Scientist: The target is a LysR family transcriptional regulator from Gammaproteobacteria, possibly just one domain of it.

Target sequence: MKAKWLMDNELVYFASTRYLANHPQITEAKDLEQHRCLTYTLSKPSNLWRFNDGKEEIKIKVHERIRSDNPEMLVKMAKLGQGVAAMPRWMVEEELKSNELKIVLHQYQSFKLPMYLIYKDVEYQPQSIRSFIDFLSDYFCQQ

Starting minibinder: MFPLVIKFIIKSPEGDSEEAYLLMTDDEDEDPVELYEKYKKKAGINKRMQKKFKKLQEEAYSR

The two are predicted to dock like this:
């Protein structure tokens, strides 16, 4: 297998407009301690969310209202107003555009979340497969 | 650490087909291929990401 860097994604924290309307205002990272959080169990530790204010790292131990290793389930639960979740921005871009989901705590510096294409390292790769890999590189370079 | 591995299929109009993966990670110190090997069995189906990639394939092959 070979890795090709595509882009630097970012991790975003978000909740549905309905959830935010019915829960305490989130203005700083510590406020998450009062909230229902939807945690990704492959992120270890899953209940420790990290923020950077430009000077230091801030770590918040969140209440895991729902825990899952399935990113789509976590996004679905957030859309249903079950709590605050954290996922790569590219995964929820449509809901952010529609205002179904809203980013919270955007004042903190995002952790960069590099995205790589992992593909077979073969000497004679079909031209159409290589063309798509090259297309992806150009596509994400323009983002 | 945030490891996310998503499996998808690159399928060309000519019928070429190959498995590929997206890896998203915040681990700056580890080789991306080694991270993929560590988490590949956790690679899940992500319908939203699969749909996005299908659209990108259609755009790429329309040239």
């Amino acid at each position: 297998m070979k890795a090709k860097w595509l882009m630097d994604n970012e991790l975003v924290y978000f909740a549905s407009t309905r959830y935010l309307a019915n829960h305490p205002q989130i203005t700083e990272a510590k406020d998450l301690e009062q909230h229902r959080c939807l945690t990704y169990t492959l992120s270890k530790p899953s209940n420790l969310w990290r923020f950077n204010d430009g000077k230091e790292e801030i770590k918040i131990k969140v209440h895991e209202r729902i825990r899952s290793d399935n990113p789509e389930m976590l996004v679905k639960m957030a859309k249903l107003g079950q709590g605050v979740a954290a996922m790569p921005r590219w995964m929820v871009e449509e809901e952010l555009k529609s205002n179904e989901l809203k980013i919270v705590l955007h004042q903190y510096q995002s952790f960069k979340l590099p995205m790589y294409l992992i593909y077979k390292d073969v000497e004679y790769q079909p031209q159409s497969i290589r063309s798509f890999i090259d297309f992806l590189s150009d596509y994400f370079c323009q983002q | 650490m945030f490891p996310l591995v998503i499996k998808f299929i690159i399928k060309s109009p000519e019928g070429d087909s190959e498995e590929a993966y997206l890896l998203m990670t915040d681990d700056e110190d580890e080789d991306p291929v080694e991270l993929y090997e560590k988490y590949k069995k956790k690679a899940g189906i992500n319908k939203r990401m699969q749909k996005k990639f299908k659209k990108l394939q259609e755009e790429a092959y329309s040239r």

Where does the binder sit?

Colleague: Its second strand pairs with the target's strand from Pro114 to Ile118, while its second helix covers the target's Trp90, Met91, Phe132 and Phe135. Every structure and binding effect here is computed, not measured.

Scientist: I'll name swaps in the binder, and the partners they touch will be target residues. The first candidate has Glu14→Asp in a loop grazing Ser128, Leu22→Phe in the second strand against Met115, and Arg48→Tyr in the second helix, where arginine forms salt bridges with Glu94 and Glu95.

Colleague: Predicted affinity holds level, so the start remains the current lead. Phe22 reaches additional hydrophobic residues, including Trp90 and Leu117. Tyr48 loses the salt bridges but hydrogen-bonds to Glu95 and the Met91 backbone. Gains and losses may cancel.

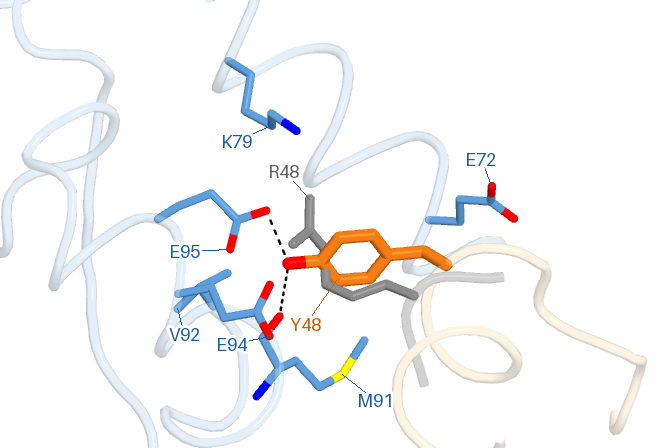
Arg48→Tyr near the target's Met91, Glu94 and Glu95, with the old side chain gray, the new one orange and target residues blue. These views use one predicted model apiece and draw its polar contacts as dashes; the discussion ignores those that don't recur across predictions.

Scientist: What about Glu18→Gln, in the second strand against Lys120 and Ile129, with Asn46→Asp, in a loop skirting Pro71, Glu72 and Met91?

Colleague: Predicted affinity rises, making this the current lead. Gln18 hydrogen-bonds to Gln125 and the Lys120 backbone, while Asp46 sits against Glu72 despite their like charges. The binder's Leu4 and Ile6 also gain contact with Met91. A neutral residue at 18 or that closer fit could help, but neither swap is isolated.

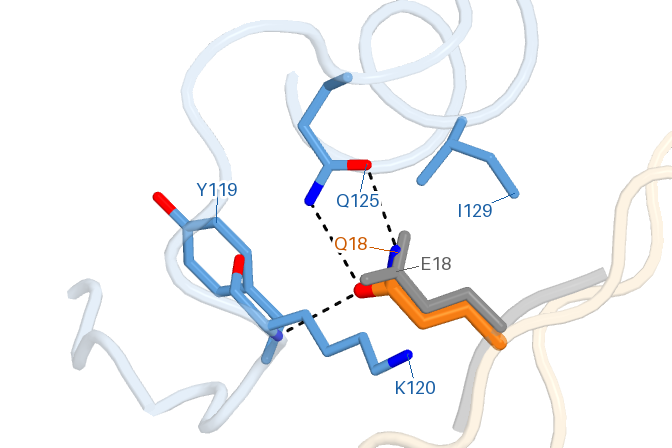
Glu18→Gln beside the target's Lys120, Gln125 and Ile129.

Scientist: Then Lys42→His, in the first helix against the target's Leu42, and Gln57→Met, in the second against Phe132?

Colleague: This becomes the current lead, as predicted affinity rises again. Both keep their partners, so the contacts don't explain it. Nonpolar methionine may suit an aromatic ring better than glutamine does.

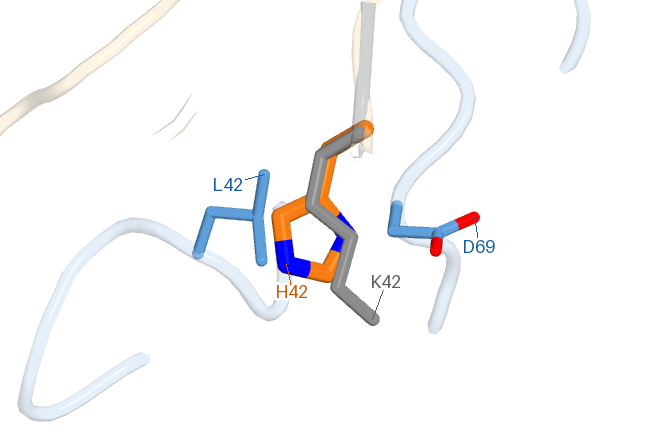
Lys42→His with the target's Leu42 and Asp69.

Scientist: Leu23 pairs its backbone with Tyr116 and leans on Tyr116 and Ile118; Glu59 touches Phe135. How do Leu23→Phe and Glu59→Asp fare?

Colleague: Predicted affinity hardly moves, and the current lead stays. Phe23 loses side-chain contact with Tyr116 but keeps the pairing and Ile118, and Asp59 still reaches Phe135. That seems to be enough.

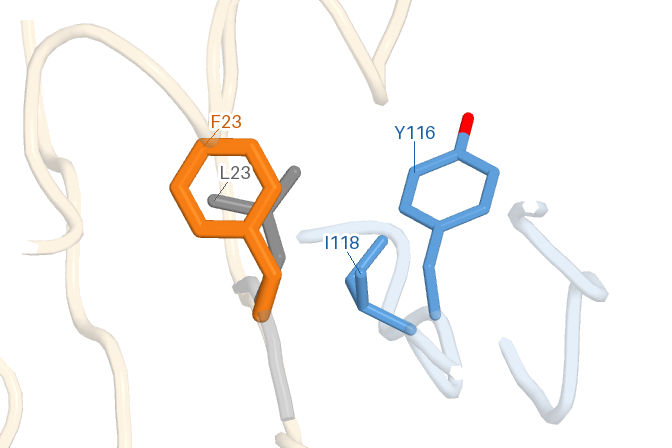
Leu23→Phe by the target's Tyr116 and Ile118.

Scientist: Suppose Gln18→Arg replaces the hydrogen bonder to Lys120 and Gln125, Leu22→Ser the residue touching Trp90 and Met115, and Leu23→Ala the one on Tyr116 and Ile118.

Colleague: Predicted affinity is about the same, so none is kept. Arg18 loses those bonds and Ser22 makes little contact, but Ala23 preserves the strand pairing, which may matter more than side-chain size. A new salt bridge from the binder's Lys52 to Glu94 could also compensate.

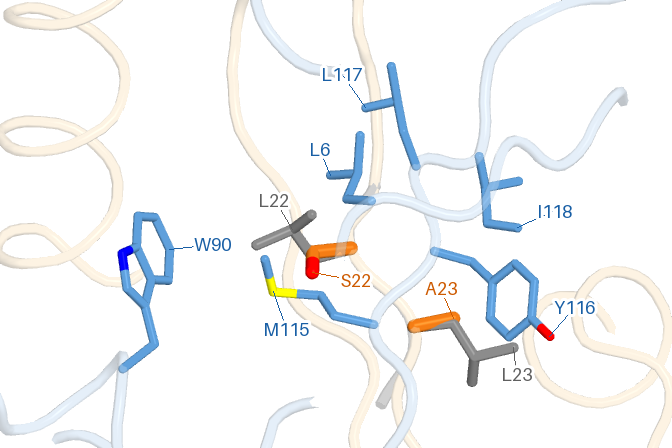
Leu23→Ala and Leu22→Ser near the target's Trp90, Met115, Tyr116 and Ile118.

Scientist: Next come Pro3→Val, Leu35→Ile and Phe53→Met. Pro3, in the first strand, bonds through its backbone to Tyr40 and touches Leu42. Leu35, in the first helix, has no lasting partner, and Phe53, in the second, meets Trp90 and Leu136.

Colleague: Predicted affinity rises, and all three enter the current lead. Val3 adds a backbone hydrogen bond with the target's Leu42, while Ile35 still has no partner and Met53 keeps the old ones. Valine offers the backbone NH that proline lacks, a plausible cause, though the swaps came together.

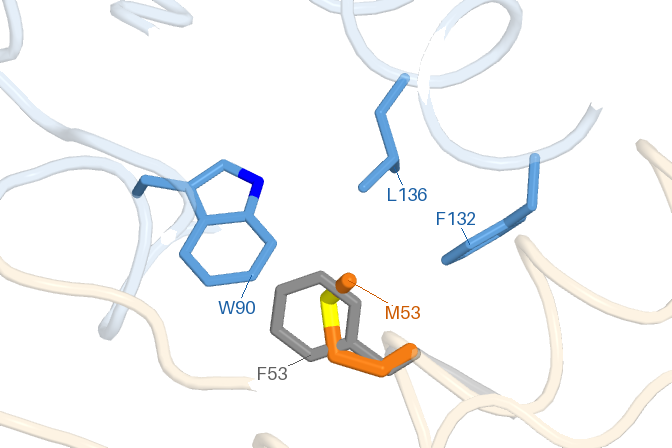
Phe53→Met among the target's Trp90, Phe132 and Leu136.

Scientist: Phe2, in the opening loop, nestles among Leu11, Tyr40, Ser43, Pro88 and Leu113. What of Phe2→Tyr, with Gln18→His at the Lys120 and Gln125 contact?

Colleague: There is no real change in predicted affinity, and the current lead stands. Tyr2 keeps the same neighbours. His18 retains only Ile129, again suggesting that glutamine's hydrogen bonds are dispensable.

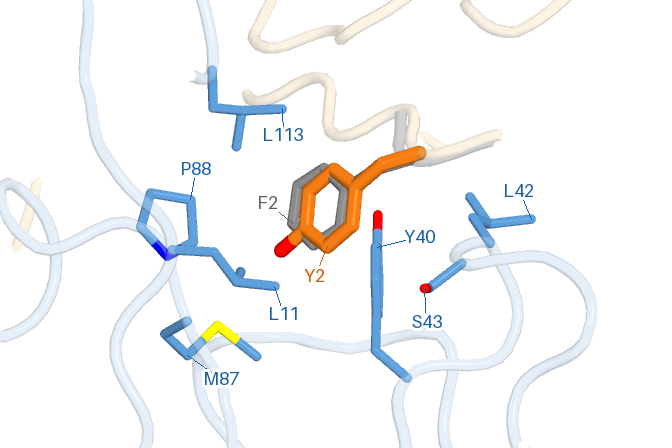
Phe2→Tyr among the target's Leu11, Tyr40, Pro88 and Leu113.

Scientist: And Phe2→Tyr in that pocket with Ala20→Ile, where the second strand only brushes Leu117 and Ile118?

Colleague: Predicted affinity stays flat, so neither carries forward. Ile20 reaches Leu117, but the binder's Phe8 loses it, perhaps just trading one hydrophobic contact for another.

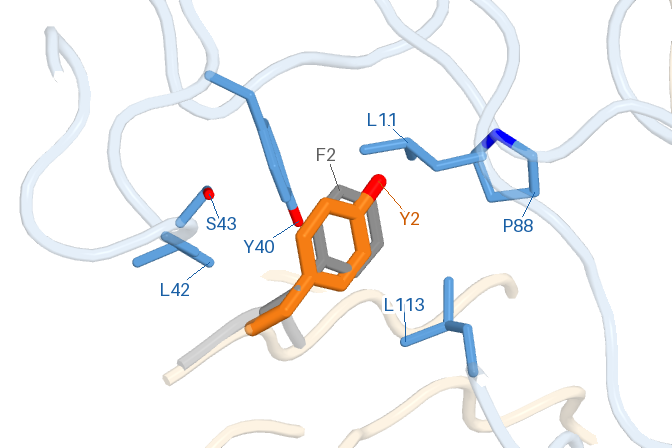
Phe2→Tyr with the target's Tyr40, Ser43, Pro88 and Leu113.

Scientist: What if Phe2→Tyr comes with Lys47→Arg, in the second helix, where lysine's backbone bonds to Glu72?

Colleague: The current lead remains, with predicted affinity much the same. Arg47 only grazes Glu72, and Tyr2 fills the same pocket, apparently gaining nothing from its hydroxyl.

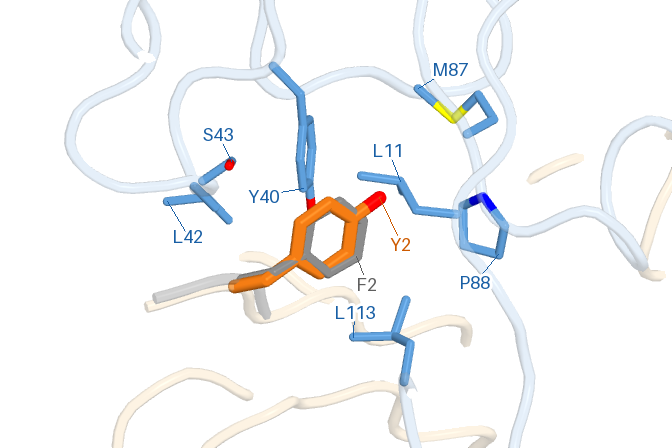
Phe2→Tyr near the target's Leu11, Tyr40, Met87 and Pro88.

Scientist: Asp16, in the second strand, hydrogen-bonds to Ser128 and touches Pro126 and Ile129. Tyr36, in the first helix, rests on the target's Met1 and Ile118. Asp16→Leu with Tyr36→Phe?

Colleague: Predicted affinity is steady, and both are left behind. Leu16 keeps only Pro126, while Phe36 keeps its partners. The binder's Glu14 picks up a bond to Ser128, possibly offsetting those lost from positions 12 and 16.

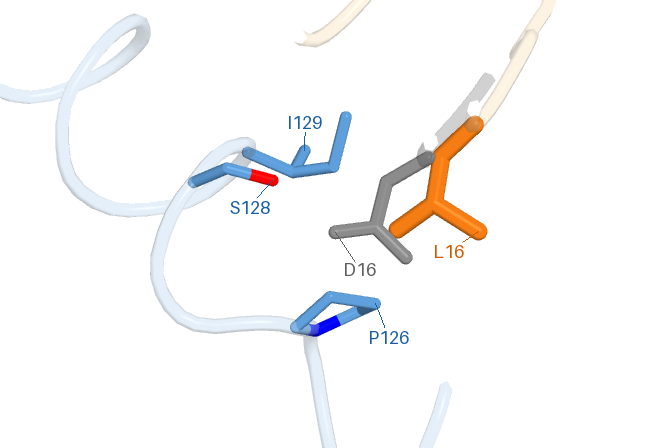
Asp16→Leu by the target's Pro126, Ser128 and Ile129.

Scientist: Consider Ile10→Ala, in the first strand against Ile129 and Phe132, with Arg48→Met, where arginine now touches Val75, bonds to the Met91 backbone and pairs with Glu95.

Colleague: Predicted affinity falls, so the current lead stays. Ala10 no longer reaches Ile129. Met48 lies against Glu72 and Val75 without the polar bonds that arginine or tyrosine made. Either loss could be responsible.

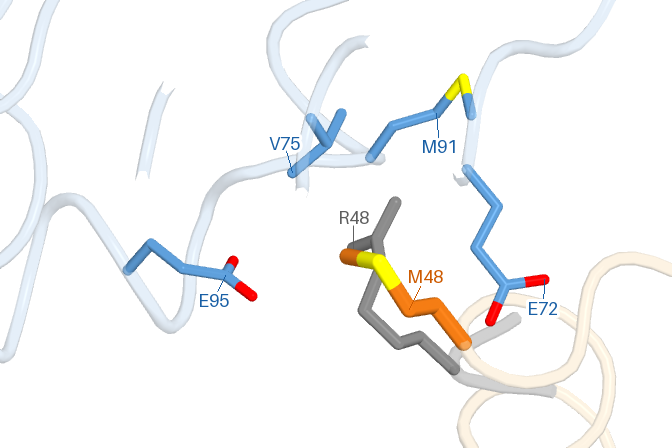
Arg48→Met near the target's Glu72, Val75, Met91 and Glu95.

Scientist: In the second strand, Tyr21 pairs with Ile118 and touches the target's Met1, and Thr25 pairs with Pro114. How about Tyr21→Arg and Thr25→Val?

Colleague: They leave predicted affinity where it was and aren't retained. Arg21 loses Met1 and Val25 gains Tyr116. Both backbone pairings survive, which probably explains the tolerance.

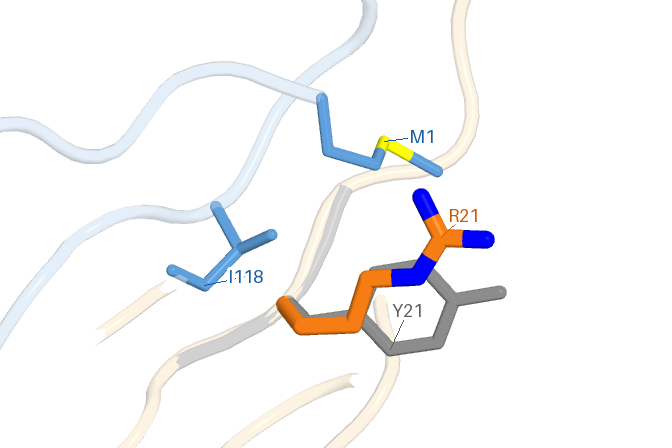
Tyr21→Arg beside the target's Met1 and Ile118.

Scientist: Leu4, in the first strand, contacts Tyr40, Pro71, Pro88 and Met91. Take Leu4→Thr, plus Glu14→Met at the fringe of Ser128 and Asp16→Glu, where aspartate bonds to that serine.

Colleague: No clear shift in predicted affinity, so the current lead holds. Thr4 keeps only Tyr40 but hydrogen-bonds to it, perhaps compensating. Met14 has no lasting contact, and Glu16 does what aspartate did.

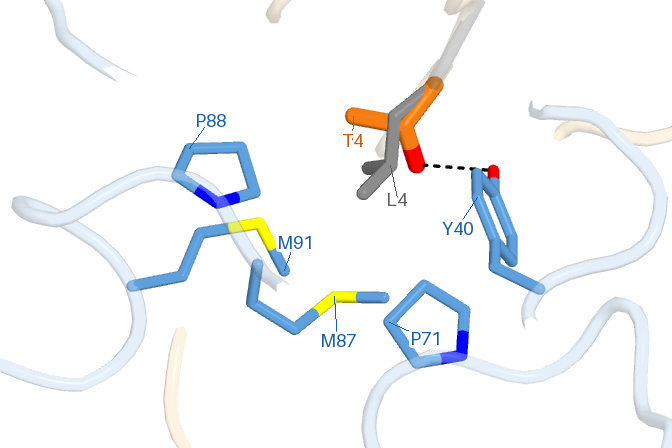
Leu4→Thr among the target's Tyr40, Pro71, Pro88 and Met91.

Scientist: Now Met1→Glu, whose backbone pairs with Lys44; Gln18→Leu, at Lys120 and Gln125; and Ala60→Trp, in the second helix against Phe132 and Phe135?

Colleague: Predicted affinity is essentially unchanged, and none is adopted. Glu1 keeps the pairing, Leu18 lies against Tyr119 and Ile129, and Trp60 adds a bond to Ser131. Losses elsewhere, such as the binder's Leu56 leaving Leu136, may offset that.

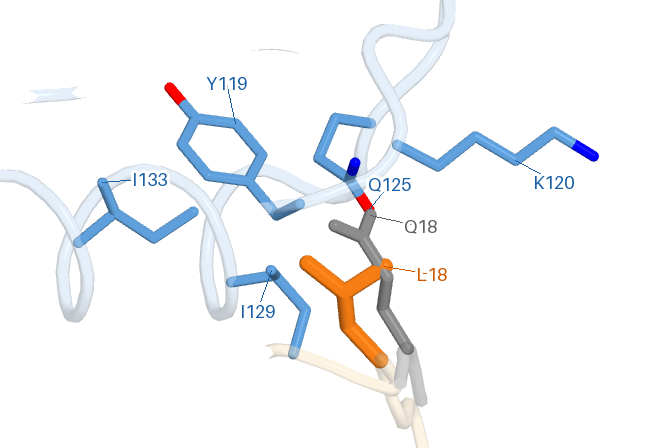
Gln18→Leu near the target's Tyr119, Lys120, Gln125 and Ile129.

Scientist: What happens with Leu4→Lys, in the patch around Pro88 and Met91, and Asp46→Gly, next to Glu72?

Colleague: Here predicted affinity falls, and both are dropped. Lys4 keeps just Tyr40 and Pro71, Gly46 scarcely meets Glu72, and the binder's Ile6 and Met24 lose Met91. Since threonine also shed contacts and was tolerated, I suspect a charge in a nonpolar patch, or glycine loosening the loop.

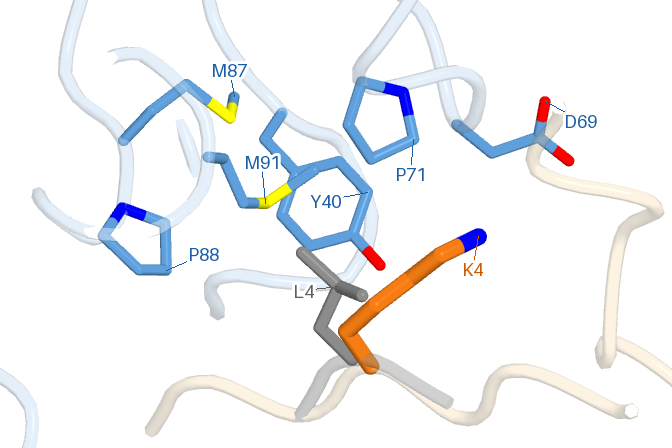
Leu4→Lys among the target's Tyr40, Pro71, Pro88 and Met91.

Scientist: And Ile10→Asn, against Ile129 and Phe132, with Tyr61→Trp, where the second helix touches Phe132 and Ser128 and bonds to the serine's backbone?

Colleague: The current lead stays, because predicted affinity falls. Asn10 keeps its neighbours, but a polar amide probably suits them poorly. Trp61 keeps the hydrogen bond while losing the other contacts, so it may share the blame.

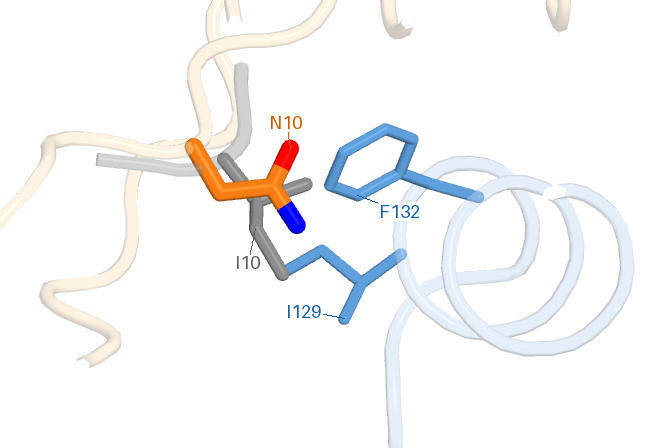
Ile10→Asn beside the target's Ile129 and Phe132.

Scientist: What about Tyr21→Phe, on the target's Met1 and Ile118, with Leu23→Arg, on Tyr116 and Ile118?

Colleague: Predicted affinity falls sharply, and neither is kept. Phe21 preserves its contacts. Arg23 keeps the pairing and bonds to the Pro114 backbone but leaves Ile118, and the binder's Met24 loses Met91 and Leu113. Phenylalanine and alanine at 23 both held Ile118, so arginine is the likelier cause, though it isn't isolated.

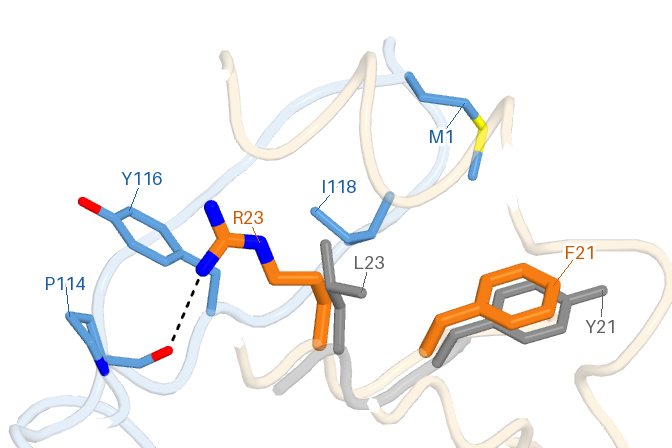
Leu23→Arg and Tyr21→Phe with the target's Met1, Pro114, Tyr116 and Ile118.

Scientist: Along the first strand, Val3 bonds through its backbone to Tyr40 and Leu42, Ile10 touches Ile129 and Phe132, and Ser12 bonds to Ser128. Val3→Leu, Ile10→Phe and Ser12→Leu?

Colleague: Predicted affinity falls, leaving the current lead in place. Leu3 keeps its bonds, but Phe10 loses Ile129. Leu12 settles on Ser128 and Ile129 without a hydrogen bond, and the binder's Asp16 loses its contacts. The bulkier residues may crowd this corner.

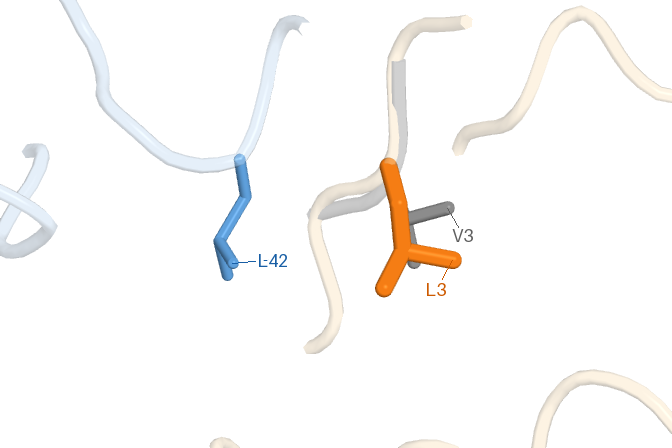
Val3→Leu next to the target's Leu42.

Scientist: Which design is best overall?

Colleague: The one carrying Pro3→Val, Glu18→Gln, Leu35→Ile, Lys42→His, Asn46→Asp, Phe53→Met and Gln57→Met. Its predicted affinity is far above the start's, with a confidently modelled interface.

Final sequence: MFVLVIKFIIKSPEGDSQEAYLLMTDDEDEDPVEIYEKYKKHAGIDKRMQKKMKKLMEEAYSR

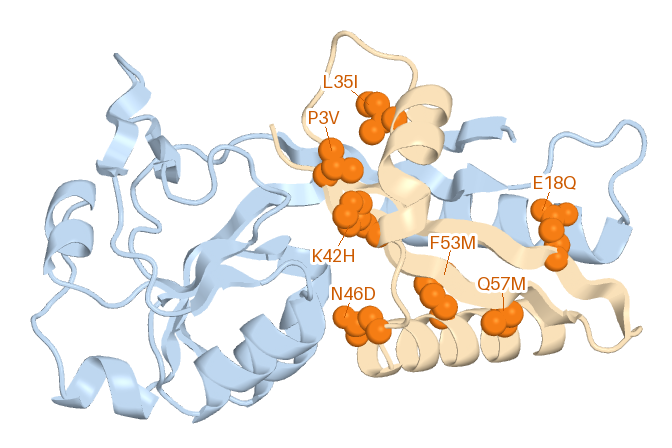
The final complex, with the target pale blue, the binder pale orange and side chains that differ from the start as orange spheres.

Scientist: So what does this target want?

Colleague: The predictions favor backbone pairing from binder positions 21, 23 and 25 to the target's Ile118, Tyr116 and Pro114, and a residue with a free NH at 3 to pair with its Leu42. They favor an aromatic ring at binder position 2, uncharged residues at 4 and 23, and isoleucine at 10, since every candidate replacing it fared worse, always alongside other swaps.

On the binder's second helix, they favor nonpolar side chains at 49, 53, 56 and 57 over the target's Trp90, Phe132 and Leu136, and a hydrogen-bond donor at 48 for its Glu95 and Met91 backbone. Binder positions 14, 16, 18 and 22 look forgiving. The things to avoid, as far as combined swaps can show, are positive charge at 4 or 23, methionine at 48, and added bulk at 10 and 12 together.